# A minibinder interface on a bacterial thioredoxin

The binder covers a surface of thiol reductase thioredoxin from Pseudomonadota that is built mostly of loops, with small contributions from a helix and a strand. Two tryptophans lie in this patch, among glycines and charged side chains. All structures here are models, and every effect on binding is predicted from them rather than measured.

Target sequence: MSYTNQYTPETLSRDELDQTAGPMVIEFGTNWCGFCQGAQADIRAAMDKHPDVRHVKVEDGKGRRLGRTFGVKLWPTLIFLRNGEEMARLVRPESSNNIEGALRKIQ

Starting minibinder, 76 residues: QLELFRNFRREMKSDDSNRLFAEAARQFERLGMERDLARFRAVAEAYMHNDDERLVEELERMARRLLAALERRERQ

Backbone model:
């Protein structure tokens, strides 16, 4: 999947994510969040180097269930999954190197 | 667009709150209201994780300030 700047409403349940094979990053945030906007360059840089990793940007907020199942409390939060198992997470990542380190845990 | 901000309290409590907040942030930015934008984002994020009436009141005050600024620009 190609990188995108837009967070969209969830299309997968937690159970569906738990059963998804392969490496995946779920990024929770919103399009208006300043920390989210500030992190996009680093996230893009890291994810562009790992095109085999599925990257899903999920809009979080009031009434959104998926973020609650992962206990998301700050944006952006990246959850690093390998065959449905959470191997790492980053809250408000500070650099592309941080993100690359987490990506190595799911490839 | 002005109607969204005239009905801000109702709109922010709907399932469209993310869309409302994105539009408000865009307007603060377009009008160069940088301090207001920074504060709006912080309070809005807190509101999305809390049901605190004080946060609702603060957001509504900021929306009224935005609305007044938009109305002034429309007269020019």
């Amino acid at each position: 999947m190609s990188y995108t700047n837009q967070y969209t409403p969830e299309t997968l349940s937690r159970d569906e994510l738990d059963q998804t094979a392969g490496p995946m990053v779920i990024e929770f945030g919103t399009n208006w969040c300043g920390f989210c906007q500030g992190a996009q360059a680093d996230i893009r840089a890291a994810m562009d180097k790992h095109p085999d990793v599925r990257h899903v940007k999920v809009e979080d907020g009031k009434g959104r269930r998926l973020g609650r199942t992962f206990g998301v409390k700050l944006w952006p939060t990246l959850i690093f999954l390998r065959n449905g198992e959470e191997m790492a997470r980053l809250v408000r990542p500070e650099s592309s190197n941080n993100i690359e380190g987490a990506l190595r845990k799911i490839q | 667009q002005l109607e969204l901000f005239r009905n801000f309290r109702r709109e922010m409590k709907s399932d469209d709150s993310n869309r409302l907040f994105a539009e408000a942030a865009r307007q603060f930015e377009r009008l160069g209201m940088e301090r207001d934008l920074a504060r709006f984002r912080a309070v809005a994020e807190a509101y999305m994780h809390n049901d605190d009436e004080r946060l609702v009141e603060e957001l509504e005050r900021m929306a009224r300030r935005l609305l007044a600024a938009l109305e002034r620009r429309e007269r020019q």

Helix 2 of the binder meets target W32, E59 and D60, while helix 3 runs past target G34 and W75 toward target K62. Throughout, target residues are marked as such, and all others belong to the binder. Each mutant is made from the running best and compared with it.

## Helix 3 and the target tryptophans

The first mutant, R41G/H49Y, is predicted to destabilize the complex greatly. In the starting design, R41 lies against target G34 and hydrogen bonds to target Q37 and the backbone of target W32, while H49 rests on target K73 and W75. The mutant cannot be placed reliably on the target, and the two mutations cannot be judged separately.

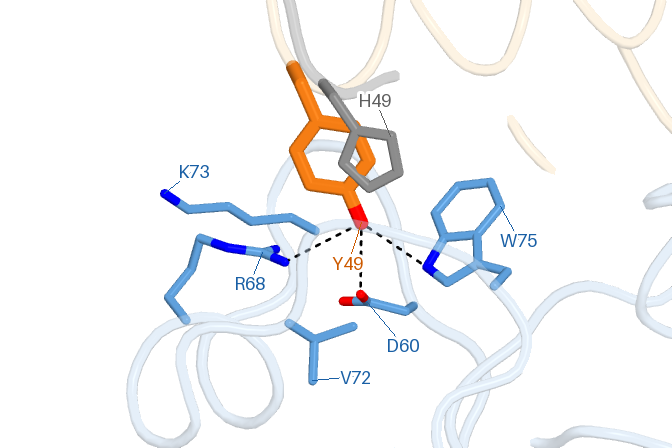
H49Y, with the old side chain in gray, the new one in orange, and target residues including D60, K73 and W75 in blue. In every panel, a dashed line is a polar contact in that particular model; only those that persist from model to model count as bonds in the text.

With E45L, computed binding goes down sharply. E45 touches both target tryptophans, hydrogen bonds to the backbone of target W75 and forms a salt bridge with target R92. Leucine can make neither polar interaction, which may be why no dependable binding mode emerges.

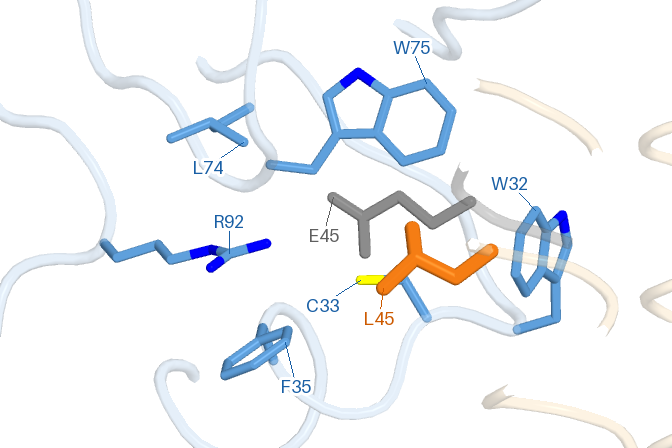
E45L beside target W32, W75 and R92.

R41W is disfavored by the calculation. The mutant's position on the target is uncertain, but a rigid indole may be too bulky for the space that arginine occupies beside target G34.

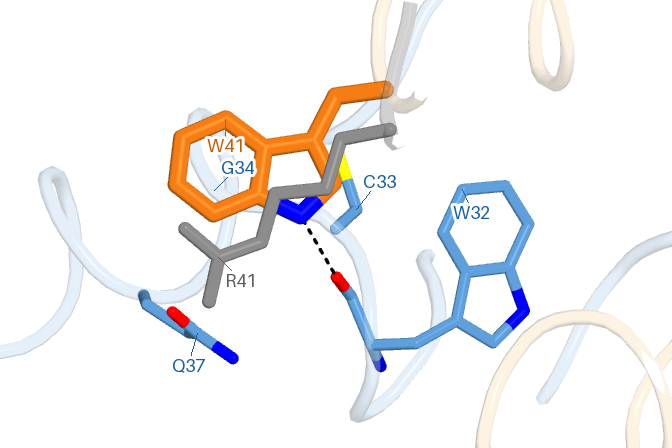
R41W beside target W32, C33, G34 and Q37.

For E45N, the predicted effect is negative, and the modeled complex is unreliable. Asparagine is polar but shorter than glutamate and uncharged, so it would give up the salt bridge to target R92.

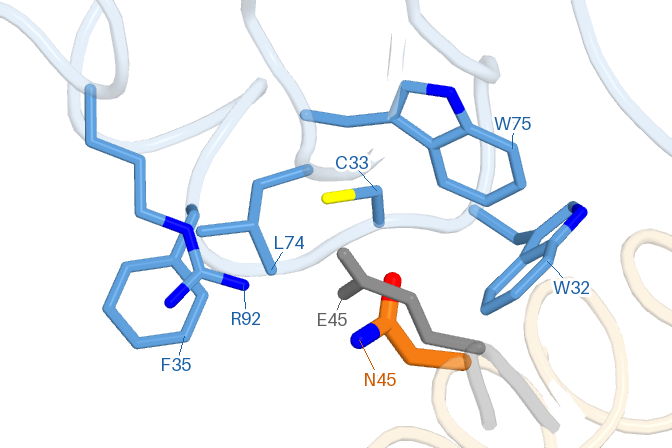
E45N near target W32, W75 and R92.

E45D/M48Y is predicted to destabilize the complex. Aspartate keeps the charge with less reach, and tyrosine puts a ring where methionine fits among target W32, G61, K62 and W75. Either could account for the lack of a convincing arrangement. The starting design remains the running best.

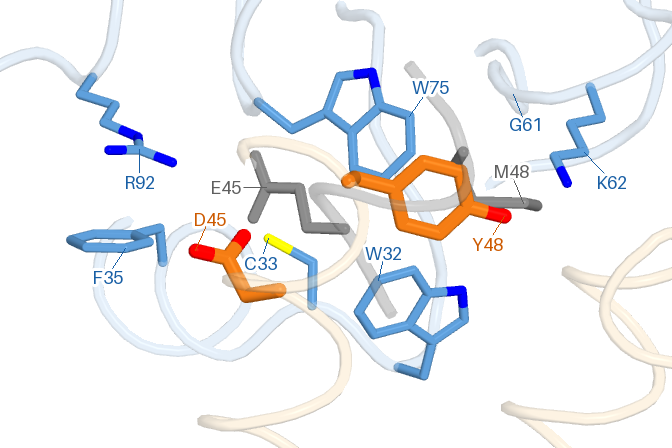
E45D/M48Y with target W32, G61, K62, W75 and R92.

## Helix 2 and the loop around target K62

Computed binding goes up with N18H/N50E, and both mutations enter the running best. Like the asparagine before it, H18 contacts target E59 and hydrogen bonds to the backbone of target D60, although this model lacks the bond to target W32. E50 only grazes target K62, to which the N50 backbone was bonded, and E45 loses its contact with target W32. These changes do not explain the gain, and neither mutation can be credited alone.

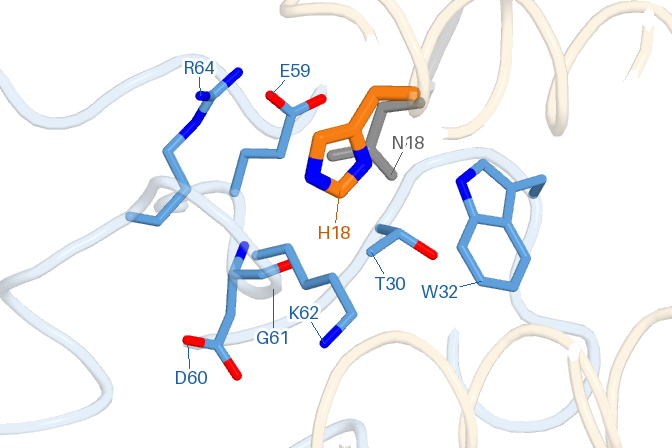
N18H among target T30, W32, E59 and D60.

Y47E/H49G is strongly disfavored by the calculation. Y47 lies against target K62 and bonds to it through its own backbone, while H49 now hydrogen bonds to target D60 as well as touching target K73 and W75. Removing both rings probably strips packing from this end of helix 3, though the mutant yields no trustworthy structure to show it.

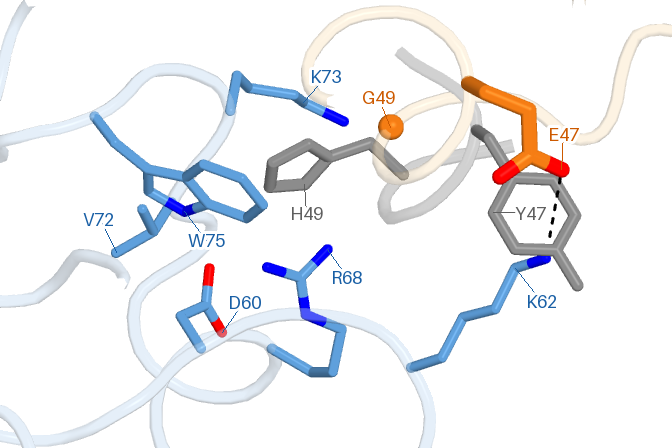
Y47E/H49G with target D60, K62, K73 and W75.

A22S/E50Y leaves computed binding essentially unchanged and is not carried forward. S22 only brushes target W32, against which alanine was packed, and position 50 stays at the fringe of target K62. Such marginal contact suggests that the side chain at 50 matters little.

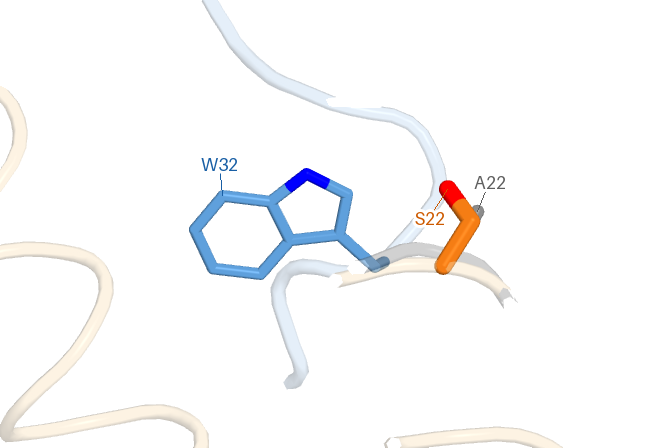
A22S next to target W32.

The predicted effect of H18M/Y47F is strongly negative. Methionine cannot donate a hydrogen bond to the backbone of target D60 as histidine can, and phenylalanine removes the hydroxyl from the ring beside target K62. With no reliable placement, the share of each is unresolved.

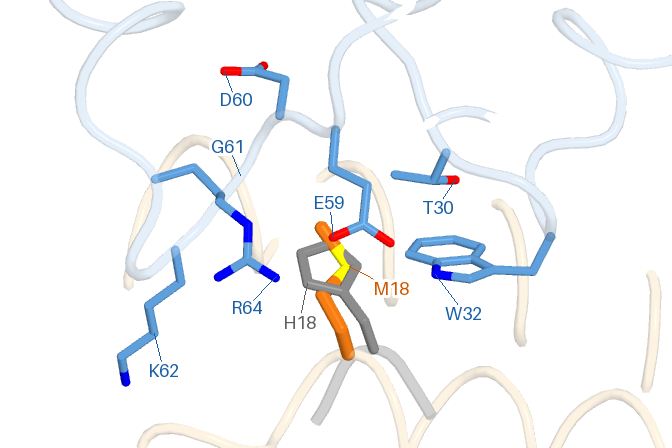
H18M near target W32, E59 and D60.

H18S sends computed binding steeply down. Serine hydrogen bonds to target W32 and E59, and E45 regains contact with target W32, but the packing against target E59 and the bond to the target D60 backbone disappear. New hydrogen bonds apparently do not compensate for a side chain too short to keep the old contacts.

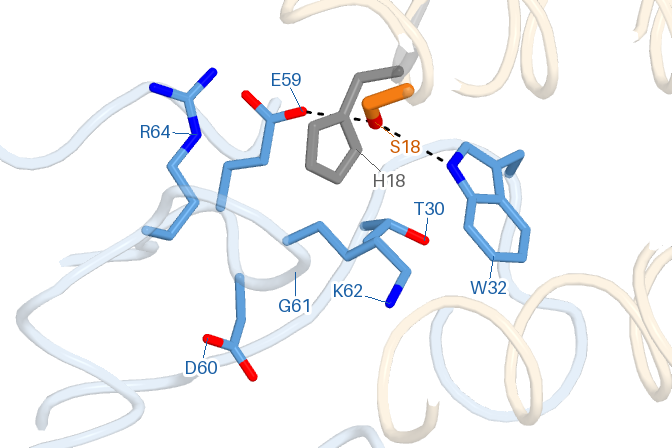
H18S near target W32, E59 and D60.

## Along helix 3, from target G34 to W75

R41Y/E45G is predicted to destabilize the complex severely. It removes both the arginine that bonds to target W32 and Q37 and the glutamate that links target W75 and R92. The model settles on no clear binding mode, and this mutant alone cannot apportion the loss.

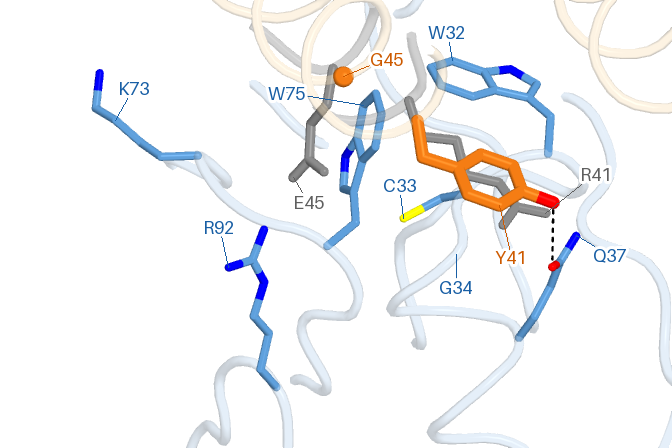
R41Y/E45G with target W32, Q37, W75 and R92.

R41Y by itself is favored by the calculation and joins the running best. Tyrosine trades arginine's hydrogen bonds for packing against target C33 and G34, while H18 gains contact with target T30 and E45 with target L74. A single flat ring plausibly suits the exposed backbone at a glycine better than the larger indole does. The preceding loss therefore points to E45G.

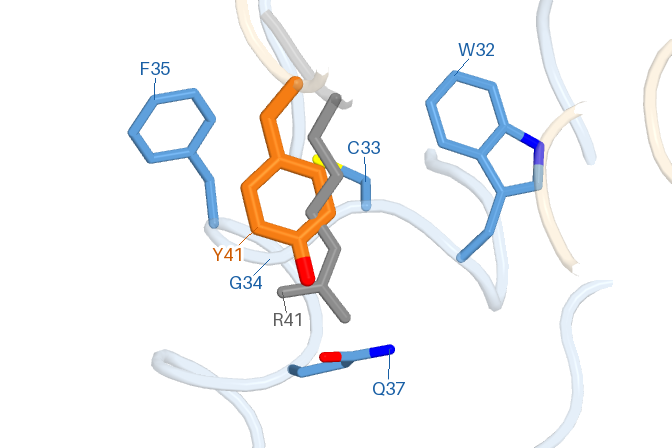
R41Y beside target C33, G34, F35 and Q37.

With H49E, the predicted effect is large and negative. In the running best, H49 sits against target K73 and W75 and hydrogen bonds to target D60, target W75 and the target K73 backbone. The mutant's placement is doubtful, but glutamate lacks the ring and would probably be repelled by target D60.

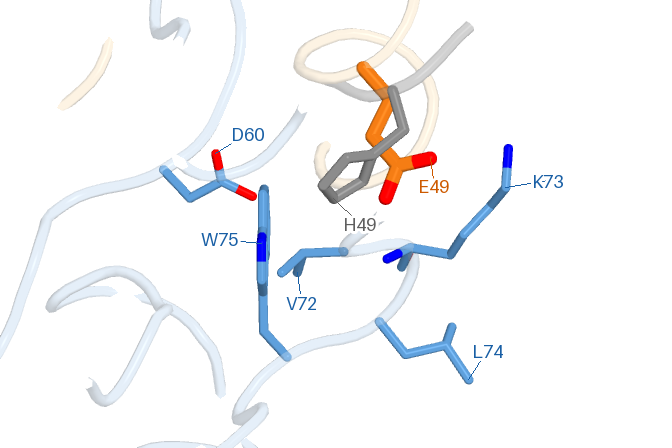
H49E among target D60, K73 and W75.

E45K is heavily disfavored by the calculation, and no credible complex results. The charge reversal would replace the salt bridge to target R92 with repulsion. Together with the leucine and asparagine mutants, it suggests that this site needs a carboxylate.

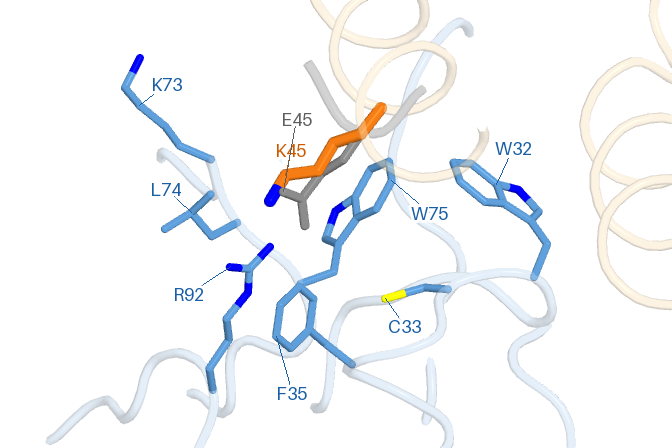
E45K near target L74, W75 and R92.

Computed binding goes far down for F21W/H49V. Tryptophan enlarges a ring already resting on target W32, while valine removes the side-chain hydrogen bonds of H49. Crowding and lost polar contacts are both plausible causes, and the model is too uncertain to distinguish them.

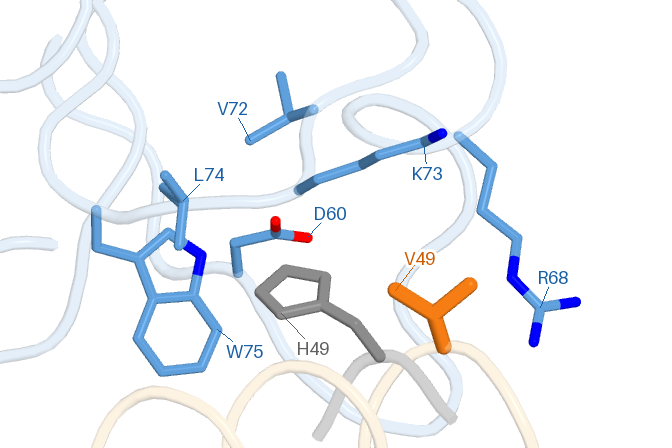
H49V among target D60, K73 and W75.

## The rim and the contacts around target W32

S17P is predicted to stabilize the complex and becomes part of the running best. Serine in this binder loop has no lasting contact with the target, whereas proline leans on target K62. The neighboring D16 gains a salt bridge to target R64, although the E50 backbone loses a hydrogen bond to target K62 seen in the preceding running best. Proline may also help by stiffening the loop so that D16 faces its partner.

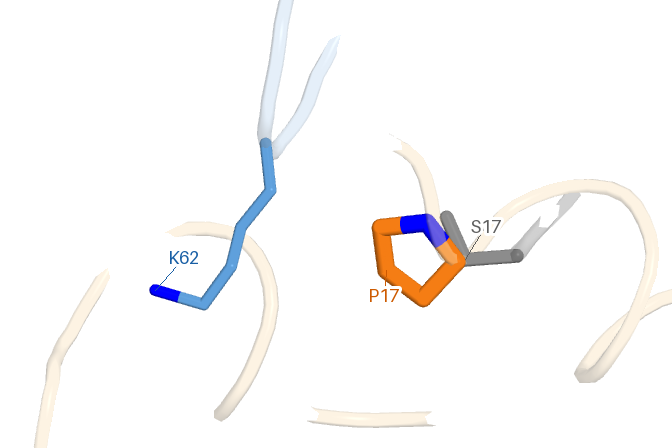
S17P next to target K62.

For Q1D/E45G, computed binding goes down markedly. Position 1 makes no consistent target contact before or after. G45 only skims target W32 and W75, giving up glutamate's packing against target F35, L74 and W75, its hydrogen bond and its salt bridge. E45G is thus the likely cause, though it is not tested alone.

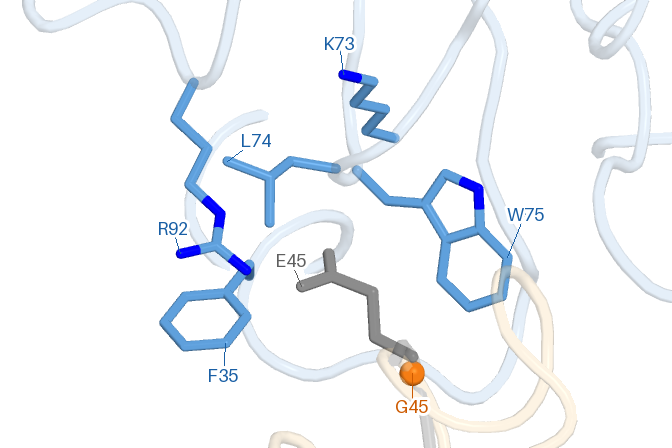
E45G with target F35, L74, W75 and R92.

M48N has a strongly negative predicted effect. Asparagine still touches target G61 and W75, and the residue hydrogen bonds to target K62 and R68, but its packing against target W32 and K62 is gone. H18 also shifts its bond from the backbone of target D60 to that of target K62, and E45 leaves target F35. The site appears to need methionine's long nonpolar chain more than added polarity.

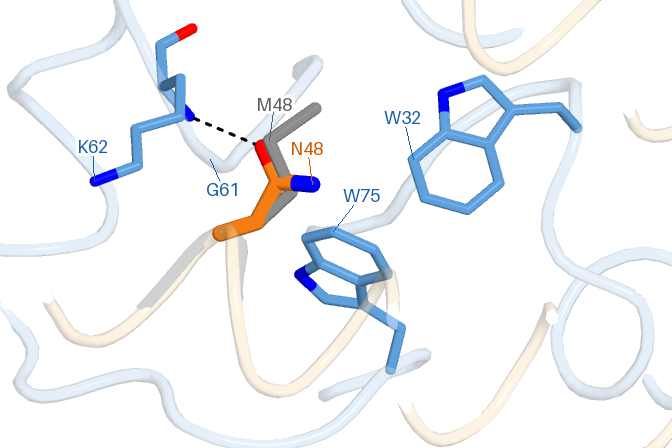
M48N among target W32, G61, K62 and W75.

F21Y is predicted to destabilize the complex greatly. It adds only a hydroxyl to the ring that lies on target W32, yet the binder no longer adopts a well-defined position. The hydroxyl may lack room or a hydrogen-bonding partner.

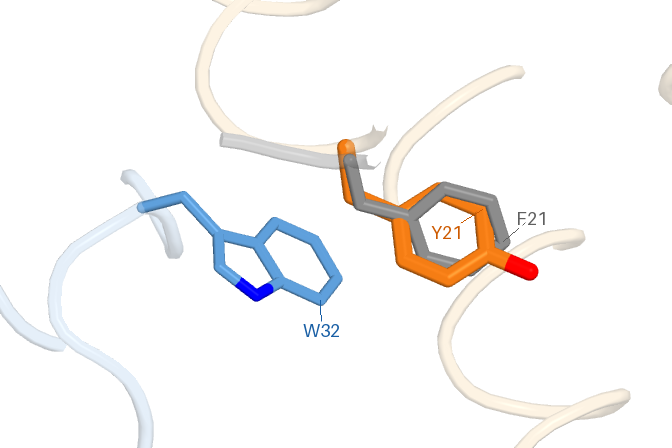
F21Y next to target W32.

## The interface as a whole

The overall best design carries S17P/N18H/R41Y/N50E, and its computed binding is far above that of the starting design.

Final sequence: QLELFRNFRREMKSDDPHRLFAEAARQFERLGMERDLARFYAVAEAYMHEDDERLVEELERMARRLLAALERRERQ

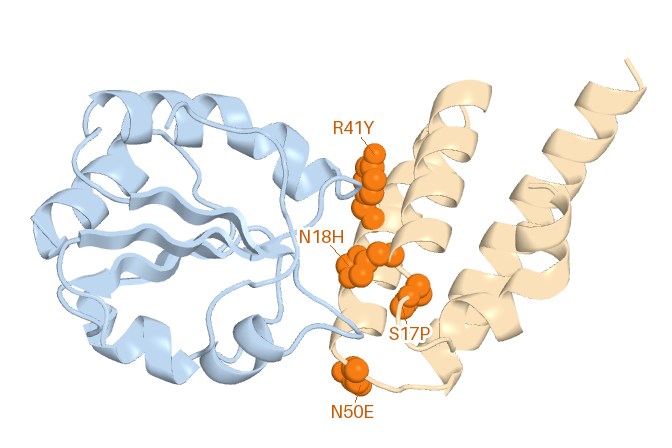
The whole final complex, with the target in pale blue, the binder in pale orange and the side chains that differ from the start as orange spheres.

The predictions favor a nonpolar cover for target W32, supplied in the final model by F21, A22, F40, A44 and M48, with the methionine also reaching target W75. Around it they favor specific polar groups: glutamate at 45 for target R92 and the target W75 backbone, histidine at 49 for target D60, K73 and W75, and histidine at 18 for target E59 and the target D60 backbone. At the edges, they prefer tyrosine at 41 over target C33, G34 and F35, and proline at 17 against target K62, which Y47 and D51 also engage. Position 50 appears tolerant.

The calculations argue against shortening, neutralizing or reversing the charge of E45, placing an acid at 49, or putting a small polar residue such as serine at 18 or asparagine at 48. They also disfavor tryptophan at 41 and even one added hydroxyl on F21.